The target is a bacterial thioredoxin-like fold domain-containing protein.

Target sequence: MKIEVLGPGCKRCDQLYDNVKSAILGDEGATGIHLEKINDIHYFAKMGVFMTPGLIINGKTVSAGKVLSVEEIKAKIKENL

Starting antibody Fv, numbered sequentially along each chain: VH: QVQLQESGPGLVAPSQSLSITCTVSGFSLTNNYLNWVRQPPGKGLEWLGMITVDGTTKYNSALKSRLSISKDNSKSQVFLKMNSLHTDDTARYYCARFNLYALDYWGQGTTLTVSS VL: DIVLTQSPASLSASVGETVTITCRASGNDSDNLAWYQQKQGKSPQLLVYYIDDLEDGVPSRFSGSGSGTQYSLKINSLQPDDFGSYYCQHMDGGTLTFGGGTKLEIK

The two are predicted to dock like this:
Amino acid sequence: MKIEVLGPGCKRCDQLYDNVKSAILGDEGATGIHLEKINDIHYFAKMGVFMTPGLIINGKTVSAGKVLSVEEIKAKIKENL
Amino acid sequence: QVQLQESGPGLVAPSQSLSITCTVSGFSLTNNYLNWVRQPPGKGLEWLGMITVDGTTKYNSALKSRLSISKDNSKSQVFLKMNSLHTDDTARYYCARFNLYALDYWGQGTTLTVSS
Amino acid sequence: DIVLTQSPASLSASVGETVTITCRASGNDSDNLAWYQQKQGKSPQLLVYYIDDLEDGVPSRFSGSGSGTQYSLKINSLQPDDFGSYYCQHMDGGTLTFGGGTKLEIK
């Protein structure tokens, strides 16, 4: 599973990244997850992310313009297993 | 330093078309989104539309049938076209940069008067 | 499309007072709520983004707050330079919406 956090390095983008890290560490089924930060506005446009931060799981945009909670991220991970 | 400057015709007759140019400097249109916003005299701000780095456009749904936004990255220019003008289209027209969370830099605006 | 209802439409206050302007959204699908100041005859200027993040160079007497569909801009200790119009703005799916504005006048 590949998870990508999209943003220009803003405070909200860093918060989302940290929440994803916490969700992965707290999820027993989360082995083999690759987490990456991406700061490439052309990729944001390609993925339909008009507002940062963006969250992409396995090439699918699951959130934009929100800092998801750890619990919300765990739910999104389960939905994309 | 970031700058945006609008230029347009000033006065246009009803039923004709508007063409306004936004010329930008201090940043690249290949790395930034551009928006058009208008403000009628004594009234509030109205978003018209946006063009992304890859040329995708989004428009105000109420005006979509009359609007066209395009750009020329090499000339650092974004273009607004509006067809079938009404007197209600009289406003100051701004271009503004979108940094993926807010409109952080605005031009001075250019006034359009639609009058016979 | 999101509708932003801004209140009050106008407000009179004295230098040194604290004022609060509100913005209510018809829906809630992002944290992208911004506030702009527009002085008479000037272009709008960004004050706050992401609900409560101050733009660089904006005095700390400005603060944003809110969650869900309810948002506020607070201005502590009003200065003469603070009088003008204020607009909230929300973005949803690549479309932007402005509130109707609040005109802040000297009492």

All structures, contacts and outcomes here are computed predictions, not laboratory measurements.

## Mutant 1

Heavy p.Phe98Arg is predicted to leave binding about the same. In CDR-H3, the phenylalanine only grazes target Phe50, whereas arginine donates a hydrogen bond to that residue's backbone. Heavy Leu100 loses contact with target Ile41, which may offset the gain. The starting design remains the parent.

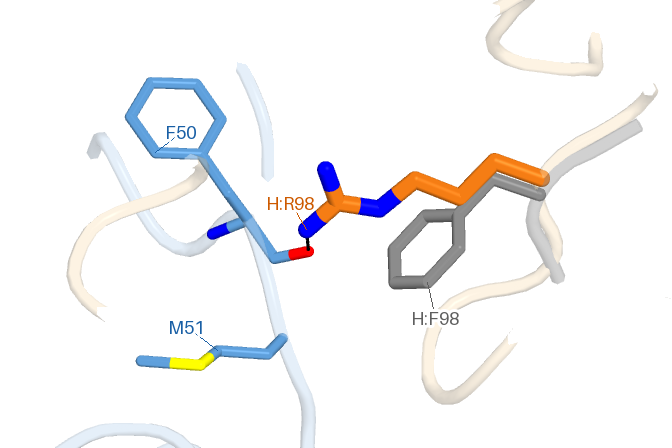
Heavy p.Phe98Arg near target Phe50 and Met51, with the old side chain gray, the new one orange and target residues blue. These views use one predicted model apiece and draw its polar contacts as dashes; only those that persist from model to model count as bonds in the text.

## Mutant 2

After heavy p.Leu100Tyr, modelled binding falls below the parent's. The CDR-H3 leucine packs against target Ile41, Phe44 and Thr52. Tyrosine keeps the first two contacts but loses the packing and one of two hydrogen bonds with Thr52, while heavy Tyr33 loses Ile41. The ring may be too bulky here, and the edit is dropped.

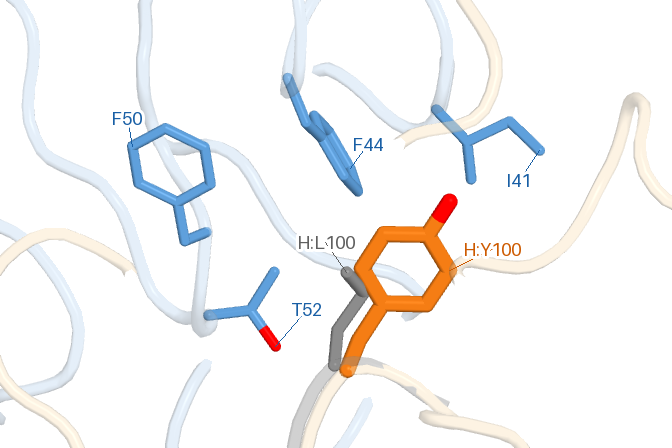
Heavy p.Leu100Tyr with target Ile41, Phe44, Phe50 and Thr52.

## Mutant 3

Heavy p.Tyr33Phe improves predicted affinity over the parent. Both rings pack against target Ile41 and Phe50 from CDR-H1, and heavy Phe98 now also meets target Met51. The tyrosine hydroxyl makes no hydrogen bond to the target, so removing it plausibly suits this hydrophobic patch. The mutant becomes the parent.

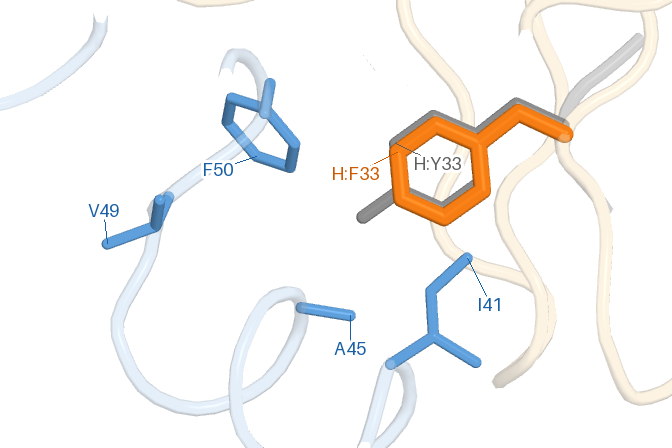
Heavy p.Tyr33Phe with target Ile41, Ala45 and Phe50.

## Mutant 4

The heavy p.Val53Tyr + light p.Ser30Tyr mutant is predicted to bind far worse than the parent. In CDR-H2, valine packs against target Ile41 and His42. Tyrosine trades Ile41 for Ala45 and adds a hydrogen bond to the His42 backbone. In CDR-L1, the serine skims target Ala64 and Gly65, and its replacement makes no stable contact. Either large ring could be responsible, and neither is kept.

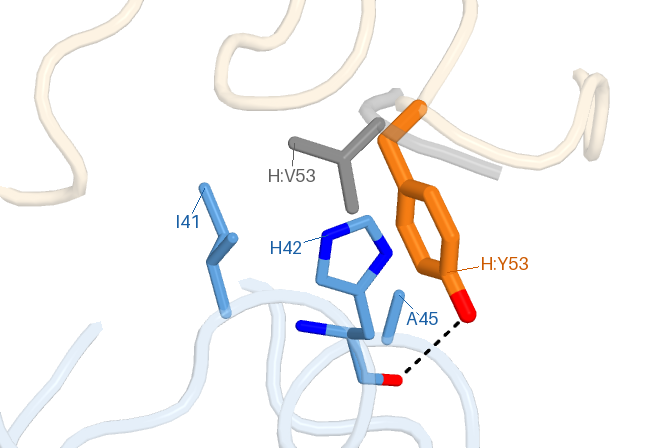
Heavy p.Val53Tyr with target Ile41, His42 and Ala45.

## Mutant 5

Heavy p.Leu100Phe + light p.Asp53Val brings a large predicted impairment. Phenylalanine reaches target Phe50 but gives up leucine's contact with target Pro8 and its backbone hydrogen bond with target Thr52. In CDR-L2, valine cannot replace the aspartate's salt bridge to target Arg12 and makes no lasting contact. The parent is unchanged.

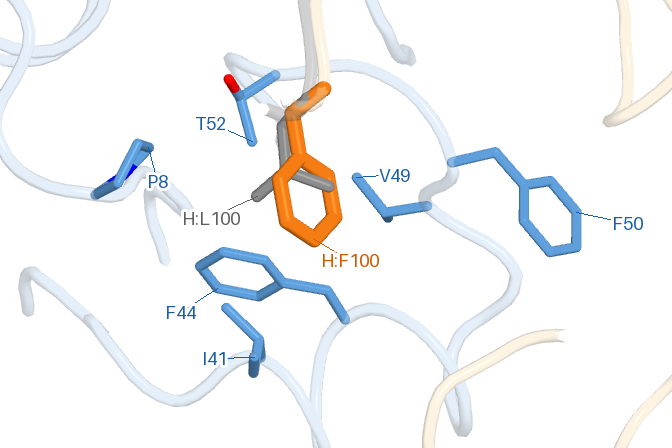
Heavy p.Leu100Phe with target Pro8, Ile41, Phe44, Phe50 and Thr52.

## Mutant 6

With heavy p.Leu100Phe alone, computed binding moves downward. The ring again gains target Phe50 at the expense of Pro8 and the Thr52 backbone bond, and heavy Phe33 loses target Ile41. The decline is smaller than in mutant 5, which suggests that the salt bridge from light Asp53 contributes to binding. Leucine stays.

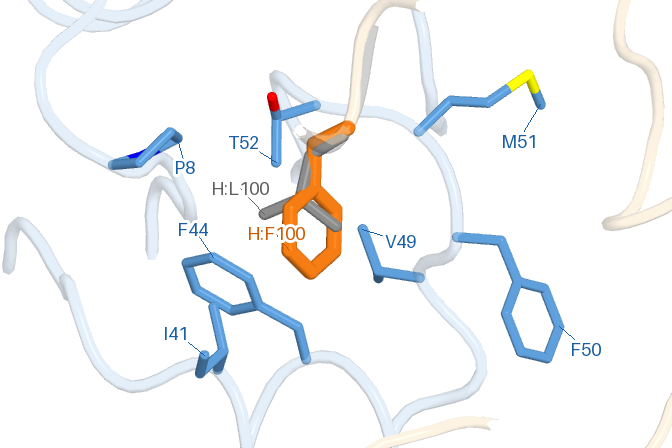
Heavy p.Leu100Phe with target Pro8, Ile41, Phe44, Phe50 and Thr52.

## Mutant 7

Heavy p.Thr52Met + p.Val53Asn greatly diminishes predicted affinity. In CDR-H2, methionine packs against target Phe50 as threonine does. Asparagine replaces valine's packing on target Ile41 and His42 with a hydrogen bond to His42. Heavy Phe33 also loses Phe50. New polar contacts seem not to repay the lost packing, although the two edits cannot be separated. Both are discarded.

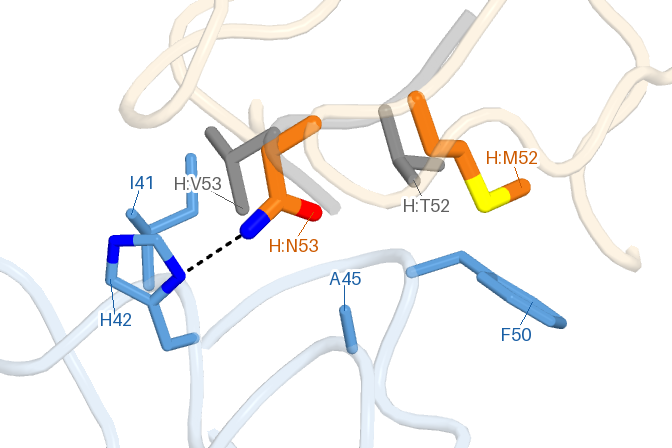
Heavy p.Val53Asn + p.Thr52Met with target Ile41, His42, Ala45 and Phe50.

## Mutant 8

The heavy p.Thr52Asp mutant is modelled as a weaker binder than the parent. Threonine packs against target Phe50, whereas aspartate only brushes Phe50 and Ala45. Heavy Asp54 gains a hydrogen bond to target His42, but a carboxylate is probably a poor neighbor for this nonpolar surface. Threonine is retained.

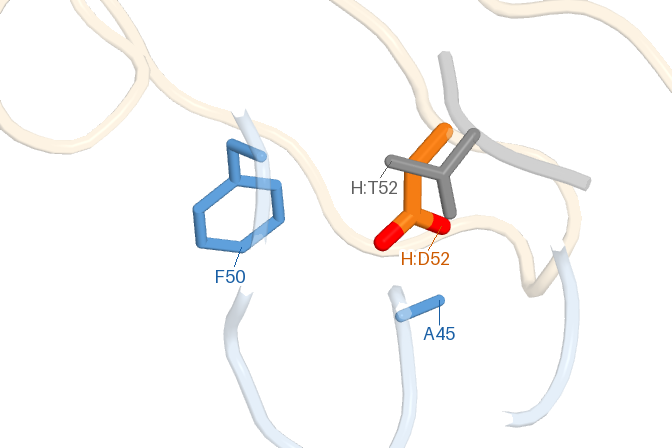
Heavy p.Thr52Asp with target Ala45 and Phe50.

## Mutant 9

Heavy p.Asp54Asn + light p.Asn32Val yields a predicted improvement. Heavy position 54, in CDR-H2, has only marginal contact with target Ala45 and Lys46 before and after. In CDR-L1, valine keeps asparagine's packing on target Met51 and adds Gly65. Light Ser30 gains both of those contacts, and light Tyr50 gains target Pro53. Closer light-chain packing is a plausible cause, but neither edit is tested alone. Both enter the parent.

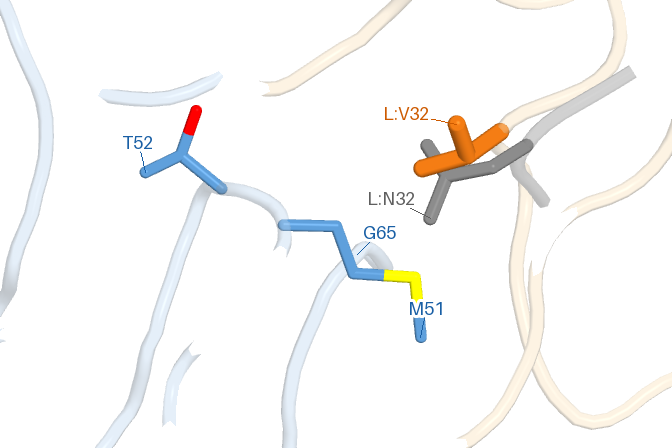
Light p.Asn32Val with target Met51, Thr52 and Gly65.

## Mutant 10

On this new parent, heavy p.Leu100Phe lowers modelled binding. The ring keeps leucine's packing on target Ile41, Phe44 and Thr52, adds Phe50, and this time preserves the Thr52 backbone bond. Heavy Phe33 nevertheless loses Ile41, as position 33 does in mutants 2 and 6. An aromatic at position 100 may crowd this neighbor, and the edit is dropped.

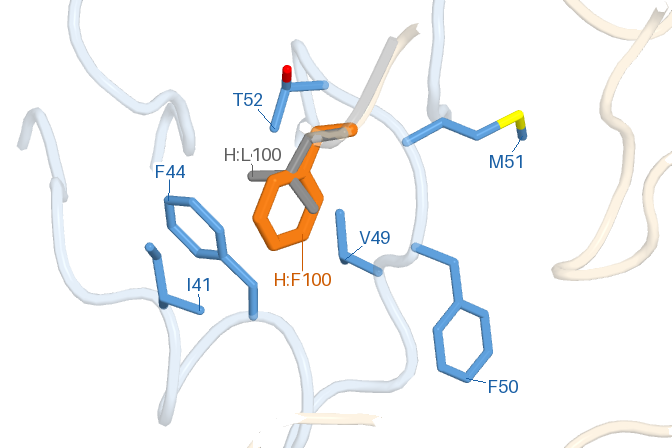
Heavy p.Leu100Phe with target Ile41, Phe44, Phe50 and Thr52.

## Mutant 11

Light p.Ser30Asp + p.Tyr50Phe leaves predicted affinity far below the parent's. In CDR-L2, tyrosine packs against target Arg12, Thr52 and Pro53 and hydrogen-bonds to Arg12 and Thr52. Phenylalanine, lacking the hydroxyl, keeps only the Arg12 packing. Aspartate gives up serine's contacts with target Met51 and Gly65 and merely grazes Lys66, while light Asp31 loses its backbone bond to Gly65. Either edit could account for the decline, and neither is kept.

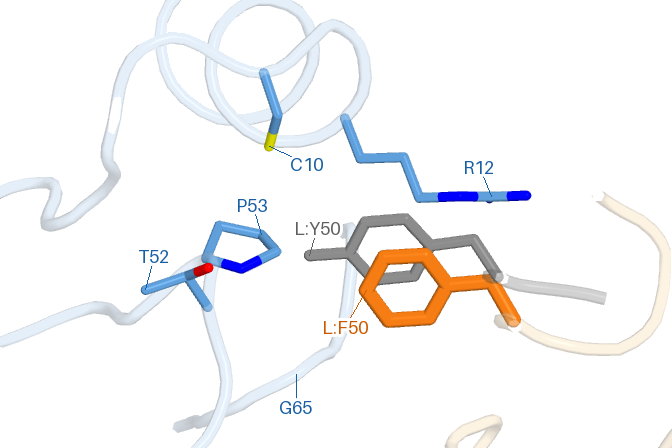
Light p.Tyr50Phe with target Arg12, Thr52, Pro53 and Gly65.

## Mutant 12

The heavy p.Tyr101Arg + light p.Tyr50Arg mutant is expected to bind much more weakly than the parent. In CDR-H3, heavy position 101 loses its packing on target Cys10. Light Arg50 still bonds to the target Thr52 backbone, but loses Pro53 and places a positive charge beside target Arg12, a likely source of repulsion. Heavy Leu100 also loses its hold on Thr52. The parent stands.

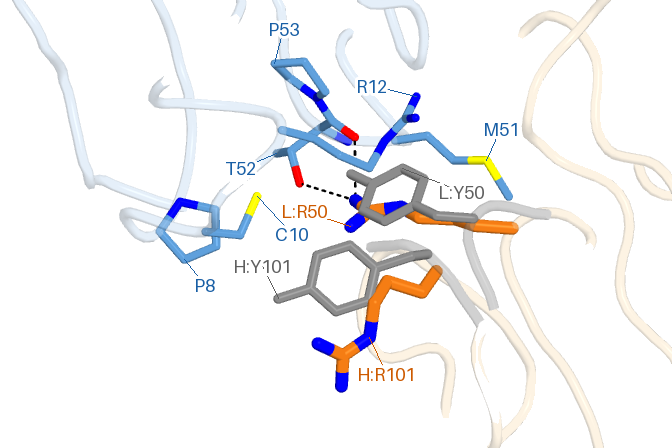
Light p.Tyr50Arg + heavy p.Tyr101Arg with target Cys10, Arg12, Thr52 and Pro53.

## Mutant 13

Heavy p.Phe98Leu + p.Leu100Asp causes a severe predicted impairment. In the parent, heavy Phe98 skims target Phe50 and heavy Leu100 packs against target Ile41, Phe44 and Thr52. The mutant cannot be placed reliably on the target, so its contacts are unknown. A charge in leucine's largely hydrophobic site is a plausible cause, though the pairing leaves this open. Both edits are discarded.

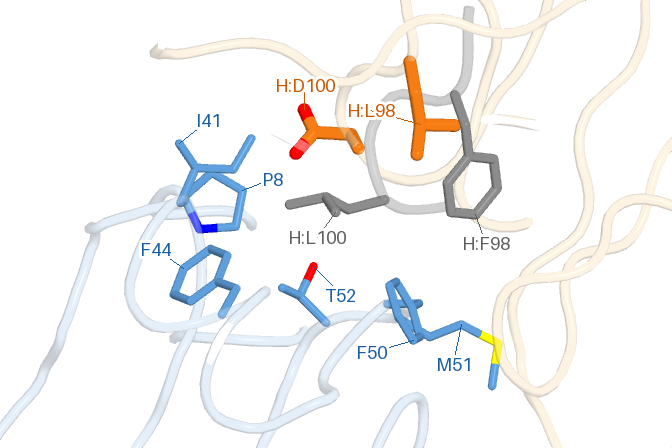
Heavy p.Leu100Asp + p.Phe98Leu with target Ile41, Phe44, Phe50 and Thr52.

## Mutant 14

After heavy p.Leu100Asn, computed binding drops sharply. Again, no dependable binding arrangement emerges. Asparagine is uncharged and close to leucine in size, so polarity alone appears enough to disrupt the site formed by target Ile41, Phe44 and Thr52. Leucine is retained.

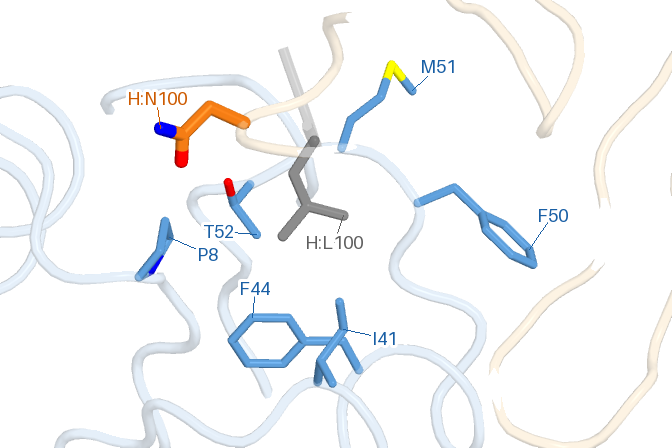
Heavy p.Leu100Asn with target Ile41, Phe44 and Thr52.

## Mutant 15

Heavy p.Tyr101Lys + light p.Tyr50Ile reduces predicted affinity. Lysine scarcely reaches target Cys10, against which the heavy tyrosine packs. Isoleucine keeps the packing on target Arg12 but none of the light tyrosine's hydrogen bonds, and the salt bridge from light Asp53 to Arg12 disappears. The edits' separate effects are unresolved, and the parent is unchanged.

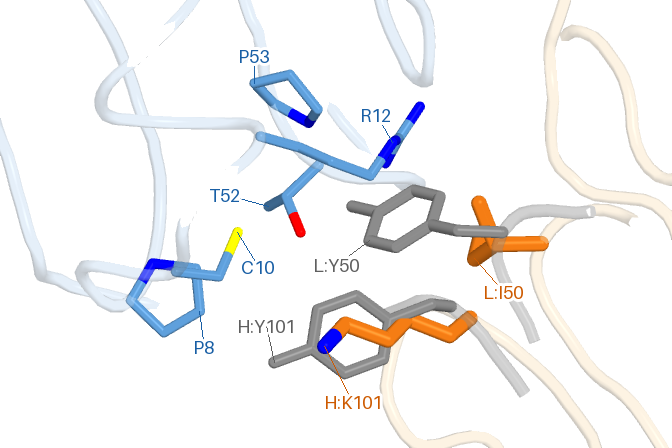
Light p.Tyr50Ile + heavy p.Tyr101Lys with target Cys10, Arg12, Thr52 and Pro53.

## Mutant 16

The heavy p.Lys58His + p.Phe98Lys mutant is predicted to bind better than the parent. In CDR-H2, histidine packs against target Phe50 as lysine does, while heavy Lys98 replaces a glancing contact with a hydrogen bond to the Phe50 backbone. Heavy Asn54 and Tyr101 gain hydrogen bonds to target His42 and Thr52, respectively, although heavy Leu100 loses Ile41 and its Thr52 backbone bond. Arginine forms a similar Phe50 bond in mutant 1 without benefit, so that bond alone may not explain the gain. Both edits are carried forward.

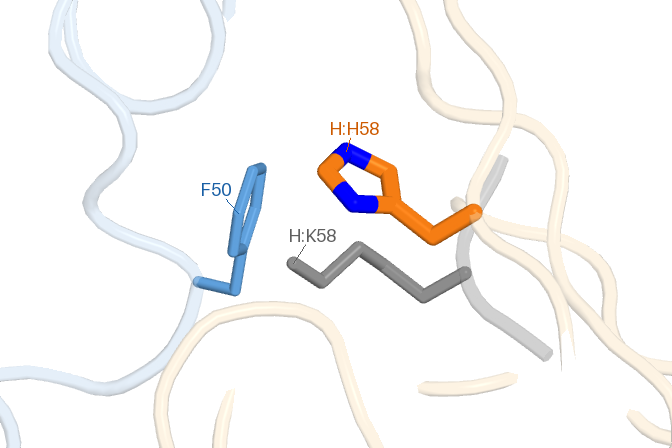
Heavy p.Lys58His with target Phe50.

## Final design and target preferences

Mutant 16 is the best design overall, with a confidently modelled interface and far better predicted binding than the start. It carries heavy p.Tyr33Phe + p.Asp54Asn + p.Lys58His + p.Phe98Lys and light p.Asn32Val.

Final sequence: VH: QVQLQESGPGLVAPSQSLSITCTVSGFSLTNNFLNWVRQPPGKGLEWLGMITVNGTTHYNSALKSRLSISKDNSKSQVFLKMNSLHTDDTARYYCARKNLYALDYWGQGTTLTVSS VL: DIVLTQSPASLSASVGETVTITCRASGNDSDVLAWYQQKQGKSPQLLVYYIDDLEDGVPSRFSGSGSGTQYSLKINSLQPDDFGSYYCQHMDGGTLTFGGGTKLEIK

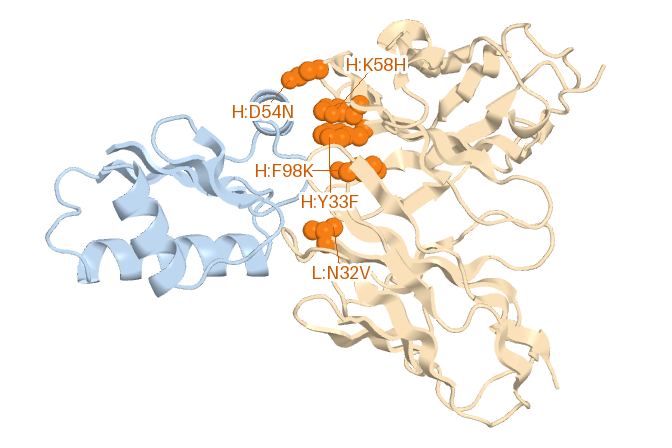
The final complex, with the target pale blue, the binder pale orange and side chains that differ from the start as orange spheres.

The predictions favor well-fitted nonpolar packing on target Ile41, Phe44 and Phe50. The clearest preferences are leucine at heavy 100 and phenylalanine over tyrosine at heavy 33. Compact, uncharged residues appear to suit heavy 52 and 53. Around this patch, the best design uses heavy His58 to pack against Phe50 and heavy Lys98, Asn54 and Tyr101 to hydrogen-bond to target Phe50, His42 and Thr52, respectively.

On the light chain, the predictions favor small residues at 30 and 32 against target Met51 and Gly65, tyrosine at 50 to combine packing on target Arg12 with hydrogen bonding to Thr52, and aspartate at 53 opposite Arg12. These preferences rest on paired edits and are less certain.

The predictions disfavor aromatic or polar residues at heavy 100, aspartate at heavy 52 and, more tentatively, positive charge beside target Arg12 or large rings at heavy 53 and light 30. An added hydrogen bond is not expected to be enough where it comes at the cost of well-fitted packing.